Side-chain swaps in a minibinder against a Flavobacteriales outer membrane protein

The surface covered by this binder consisted of beta strands, a short helix and several neighbouring loops. It belonged to an outer membrane protein from Flavobacteriales that contains a beta-barrel domain.

Target sequence: MKKIILTVAAVFAFGIANAQEGQFKIGAHVGLPMGDIKDAFSLNVGADVAYLWEIDEQFKVGATTGYTTFLGKTSTTDLGPFGSIEVKTDPIGFLPLAGTAQYTIAEDFFIGADLGYAIYVGKGTSDGGVYYQPKFGYQTDKFEVFAGYKGISRDGGSISSLNLGFNYKL

Starting minibinder, 72 residues: DLYLYIDIYMRYEKNEDGEYEPVIEAYVRYDPSISDEEVDEIIEKALEIFLERAKKVGPAEFREAFDIPLPQ

Nothing was measured in a lab: every structure and every effect came from a model's predictions. Each candidate was made from the best design so far, the incumbent, and its swaps were carried forward only if it outranked that design. Swapped positions always belong to the binder.

The first candidate combined V57A in the helix, E61K in the following loop and D67L in the third strand. The original residues had no assignable partners, since the starting binder could not be placed reliably. This candidate ranked worse. It too lacked a dependable placement, so contacts offered no explanation.

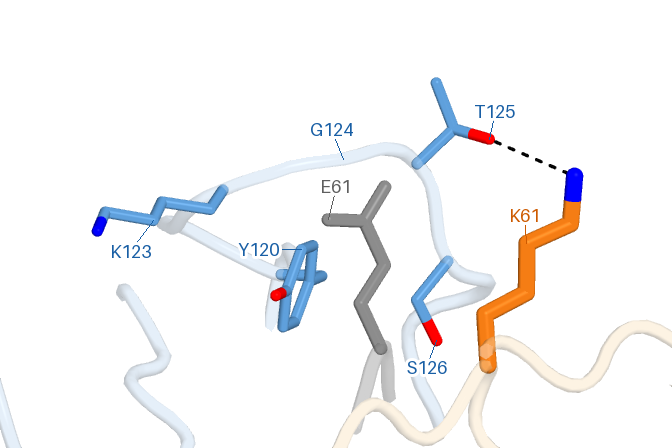
E61K near target Y120 and K123 to S126, with the old side chain gray, the new one orange and target residues blue. Only one of the repeated predictions is pictured each time, with dashes for its possible hydrogen bonds; only those that persist from model to model count as bonds in the text.

Y20H exchanged a second-strand tyrosine, also without known partners, for histidine. Computed binding went down, and the complex remained too uncertain to suggest why.

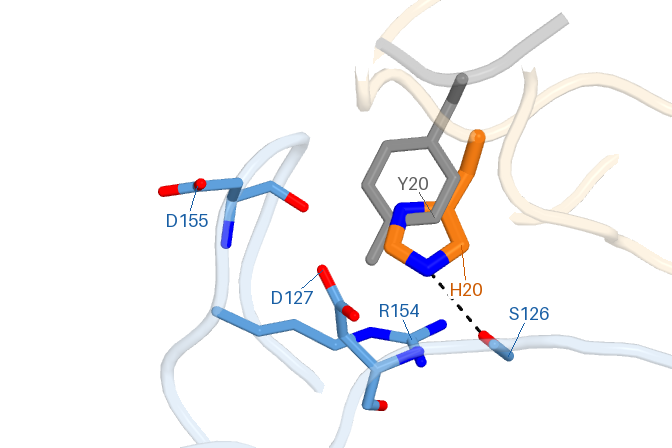
Y20H with target S126, D127, R154 and D155, the old binder overlaid on the new pose.

Next came R11Y in the first strand with A65N and I68V in the third, again at positions whose contacts were unknown. The candidate ranked better and became the incumbent. Y11 grazed target G124, N65 made a backbone-to-backbone hydrogen bond with target K88, and V68 rested against target I85. This suggested that the third strand was pairing with a target strand, though no single swap could be credited.

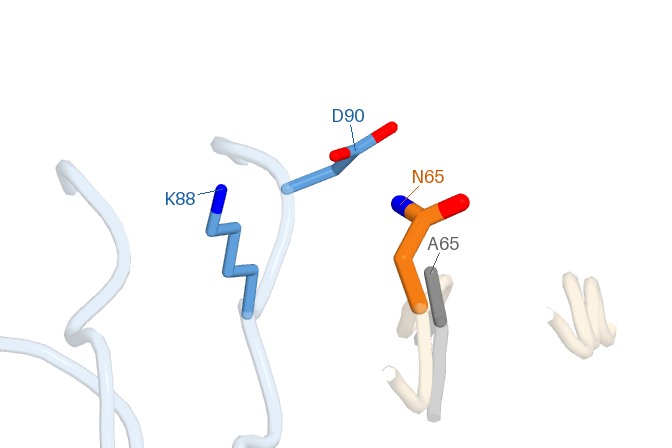
A65N with target K88 and D90.

P59L replaced a loop proline that lay against target R154 and G157. It was predicted to bind better and was kept. Leucine reached target F41, I92 and I159, a hydrophobic patch well suited to its branched side chain. That fit probably outweighed losses elsewhere: binder R53 gave up its hydrogen bond to target T89, and binder V57 and E64 left target F41 and K88, respectively.

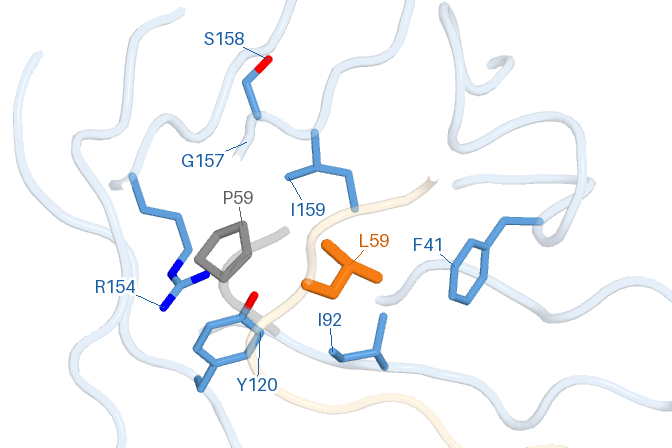
P59L among target F41, I92, R154, G157 and I159.

E38K, E64V and D67R were tried together. In the helix, E38 had only brushed target F82. In the third strand, E64 had contacted target V87 and T89, hydrogen bonding to the latter, while D67 had paired its backbone with target E86 despite their like charges. The candidate ranked far worse and could not be docked reliably. Arginine might have seemed a better neighbour for a glutamate, but its effect could not be separated from the others.

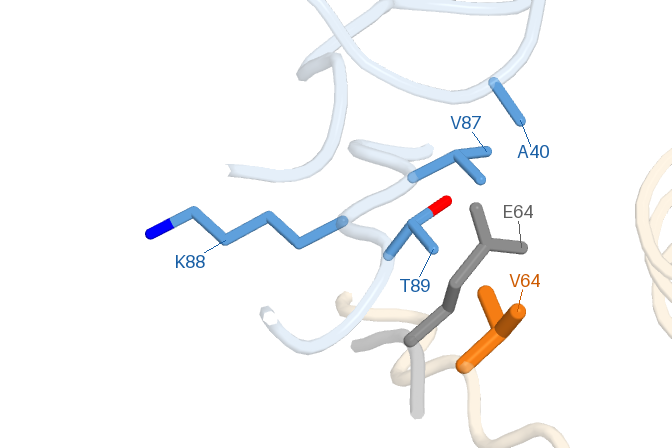
E64V with target A40, V87, K88 and T89.

A60V enlarged a loop alanine that touched target Y120 and hydrogen bonded to it through the backbone. By the model, this candidate was less likely to bind. Valine sat against target S126 and R154 instead, while binder Y20 lost target S126 and binder E61 lost target G122. The added bulk may have shifted the loop.

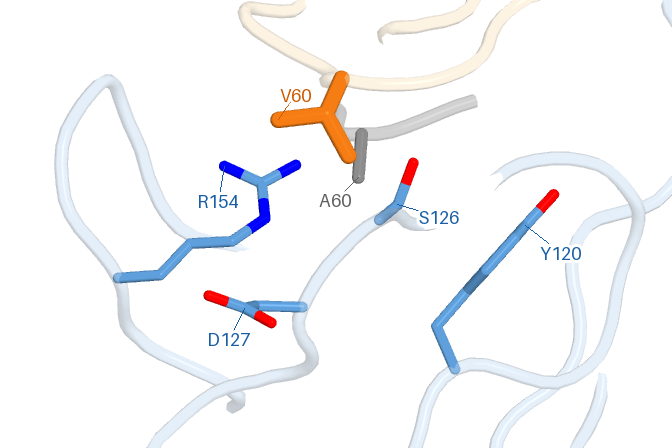
A60V with target Y120, S126, D127 and R154.

In the second strand, E25Y replaced a glutamate that formed a salt bridge with target K123. It ranked worse. The tyrosine found no lasting partner, binder Y9 and Y11 came away from target K123, and binder Y12 lost its backbone bond to target T125. The charge pair had probably helped hold the binder's sheet against this target loop.

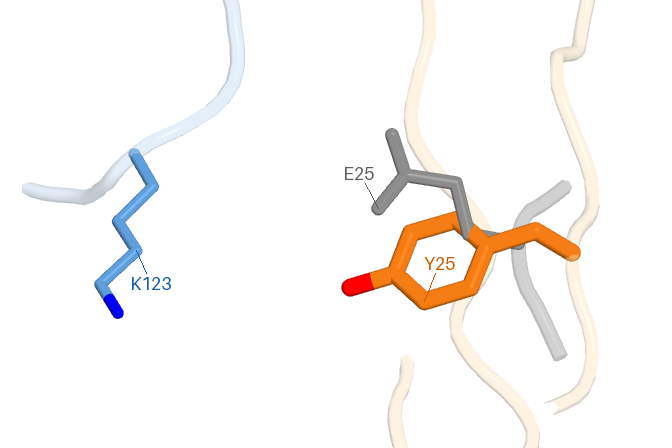
E25Y with target K123.

Another candidate carried I42A in the helix, G58L in the loop and F62G in the third strand. I42 had leaned on target F82, G58 had skimmed target R154, G156 and G157, and F62 had nestled against target A40, F41 and T89. Computed binding fell sharply, leaving no trustworthy arrangement of the chains. Lost hydrophobic contact and a crowded loop were both plausible causes.

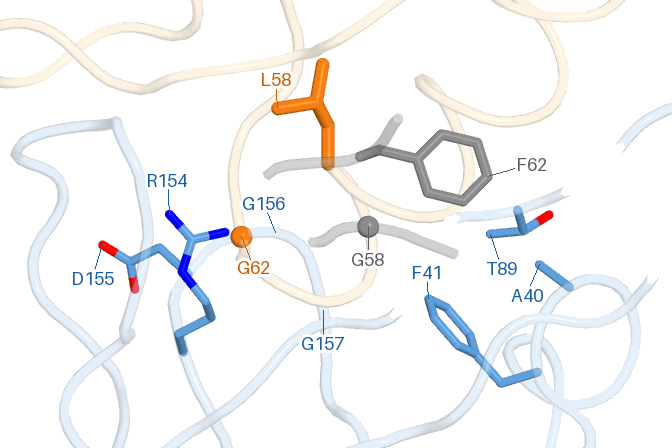
F62G and G58L overlaid on the incumbent's pose, near target A40, F41, T89 and R154 to G157.

E61L put leucine in place of a loop glutamate that touched target G122 and K123 and hydrogen bonded to the backbone of target K123 and G124. The candidate was predicted to bind far worse, and its position became uncertain. A leucine side chain cannot accept hydrogen bonds, which likely made it a poor match for exposed backbone.

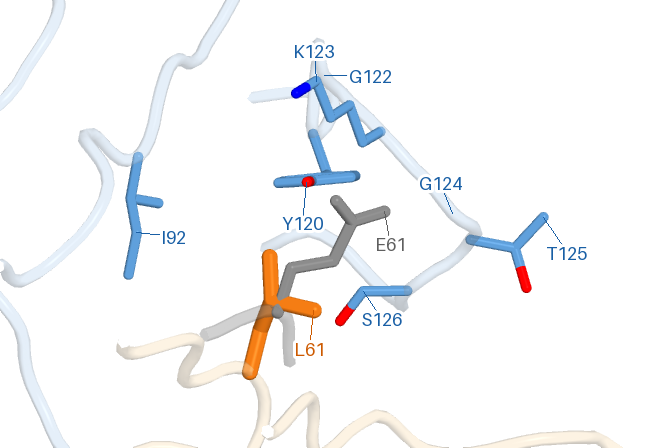
E61L with target I92, Y120 and G122 to S126.

R63P altered a third-strand arginine that engaged target D90 through packing, a salt bridge and a bond between their backbones. It ranked far worse, with no reliable complex. Proline has neither the charge nor a backbone amide hydrogen, so it probably disrupted both the salt bridge and the strand pairing.

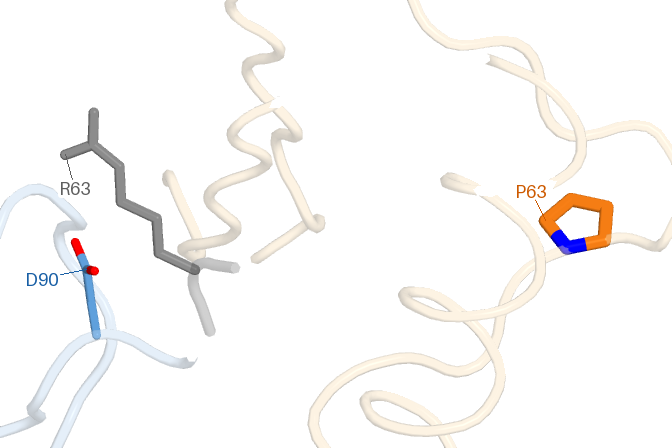
R63P overlaid on the incumbent's pose, beside target D90.

E64Q turned an acid into an amide where the third strand met target V87 and T89 and hydrogen bonded to the threonine. Computed binding dropped steeply. Glutamine kept those same contacts, yet binder Y11 lost target K123 and G124, and binder Y12 lost its backbone bond to target T125. The negative charge may have mattered, but the local contacts did not explain so large an effect.

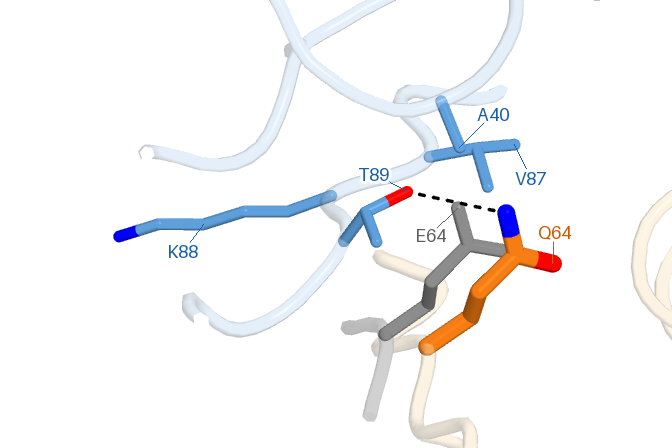
E64Q with target A40, V87, K88 and T89.

The same E64Q swap was then combined with Y9F and Y12F in the first strand. Y9 had rested on target K123, and Y12 had bonded to target T125 backbone to backbone. The model rated this candidate far less likely to bind and could not settle its placement. Since E64Q alone had been so costly, the missing hydroxyls could not be blamed.

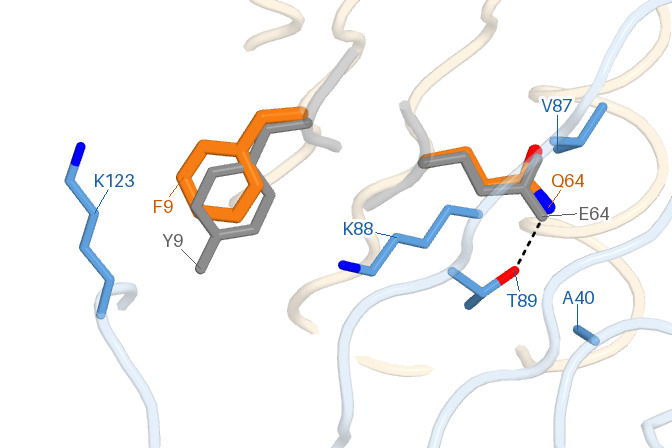
E64Q and Y9F with target V87, T89 and K123.

Y9P put proline into the first strand, replacing the ring that lay against target K123. This ranked far worse and gave no dependable contacts. Proline fits poorly within a sheet and may have distorted the binder's own fold.

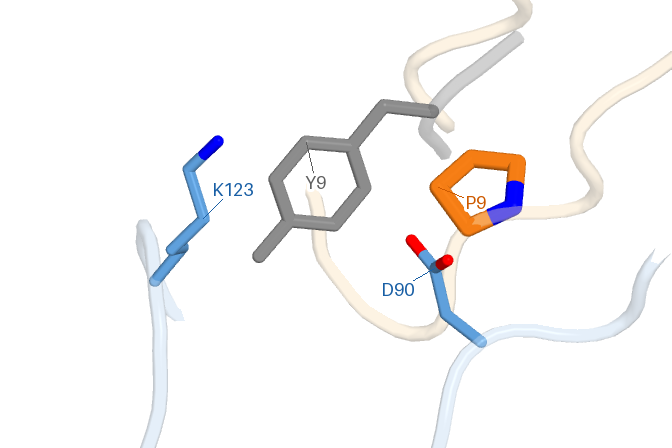
Y9P with target D90 and K123.

F66K swapped out a third-strand phenylalanine that covered target I85 and V87. Predicted binding was far worse, and the binder had no clear seat on the target. A charged lysine was presumably a poor substitute over these hydrophobic side chains.

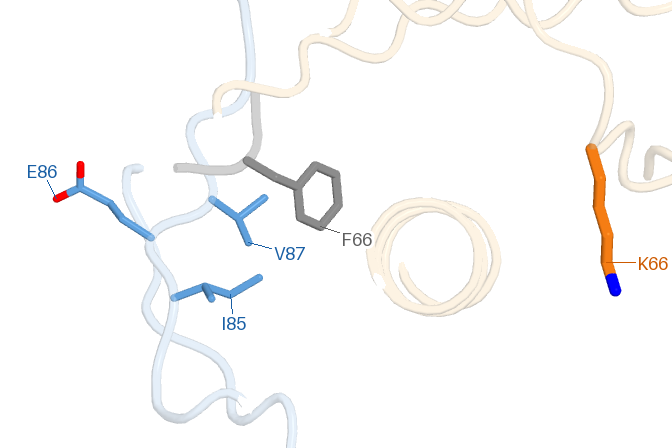
F66K overlaid on the incumbent's pose, with target I85, E86 and V87.

Y9E placed an acid where the first-strand tyrosine lay against target K123. Computed binding went up, and this candidate became the incumbent. E9 formed a salt bridge with that lysine, probably a better match for its charge than the ring had been. Elsewhere, binder L59 traded target I92 for I37 and G157, and binder A60 gained a backbone bond with target G156, while binder Y20 and K56 left target S126 and D36, respectively.

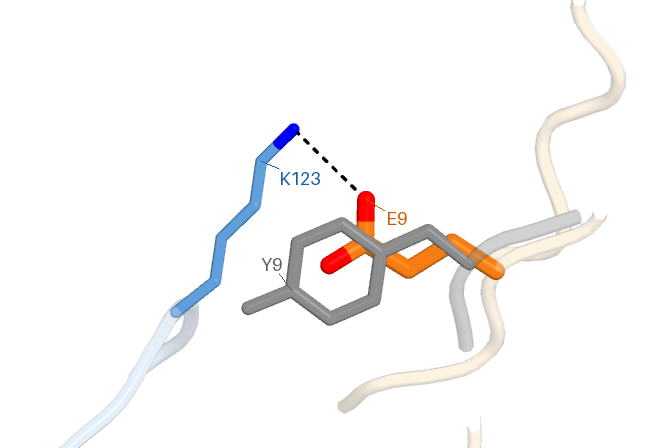
Y9E with target K123.

N65P changed the third-strand asparagine that paired with the backbone of target K88 and hydrogen bonded to target D90. The candidate ranked far worse, and no credible placement emerged. As at binder position 63, proline likely interrupted the pairing between strands.

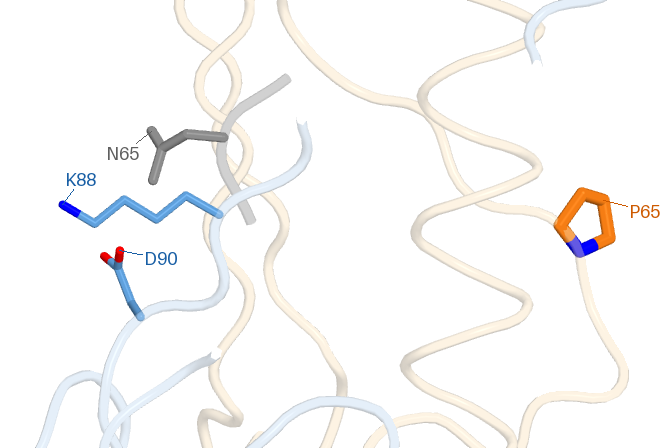
N65P overlaid on the incumbent's pose, with target K88 and D90.

E9F, F62Y and E64Q were made together. E9 had formed the salt bridge with target K123, F62 had sat against target A40, F41 and T89, and E64 had contacted target V87 and T89. By the model, binding was far less likely, and the new contacts could not be read. Losing the salt bridge or adding a hydroxyl may have contributed, but E64Q could have sufficed.

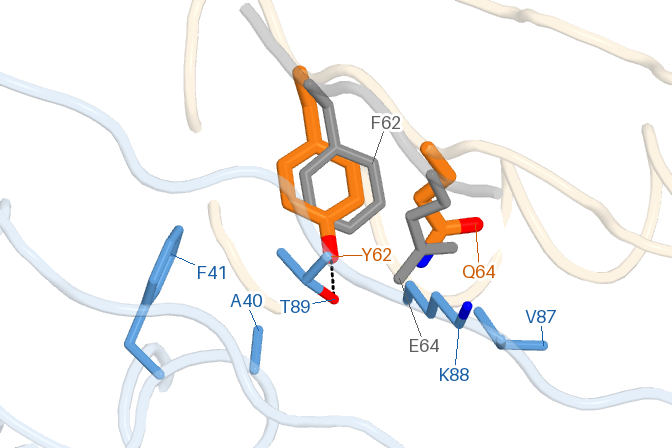
F62Y and E64Q with target A40, F41, V87, K88 and T89.

The best design overall was the Y9E candidate, which also carried R11Y, P59L, A65N and I68V. It ranked far better than the start, and its interface was predicted with confidence.

Final sequence: DLYLYIDIEMYYEKNEDGEYEPVIEAYVRYDPSISDEEVDEIIEKALEIFLERAKKVGLAEFRENFDVPLPQ

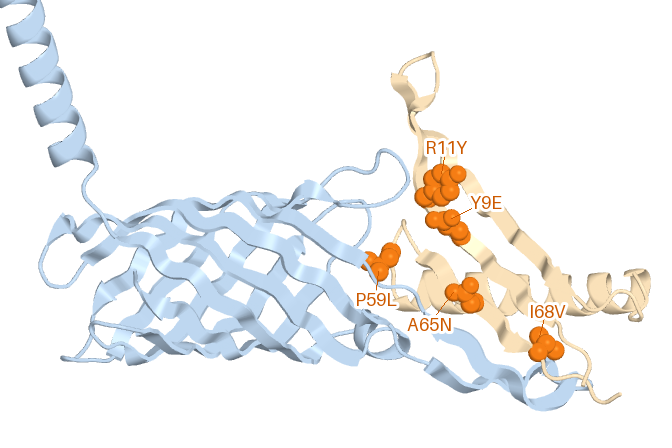
The whole final complex, with the target pale blue, the binder pale orange and side chains that differ from the start as orange spheres.

The predictions favored a binder whose third strand paired with the target's, through the backbones of binder R63, N65 and D67 opposite target D90, K88 and E86. Hydrophobic side chains flanked this pairing: binder L59 and F62 around target F41, and binder F66 and V68 over target I85. Around target K123, the model preferred acids at binder positions 9 and 25. It also preferred a small alanine at binder position 60 and glutamates at 61 and 64. The changes to avoid, by these predictions, were proline within the strands, lysine on the hydrophobic patch under position 66, extra bulk at 60 and the loss of those glutamates, even to a residue as similar as glutamine at 64.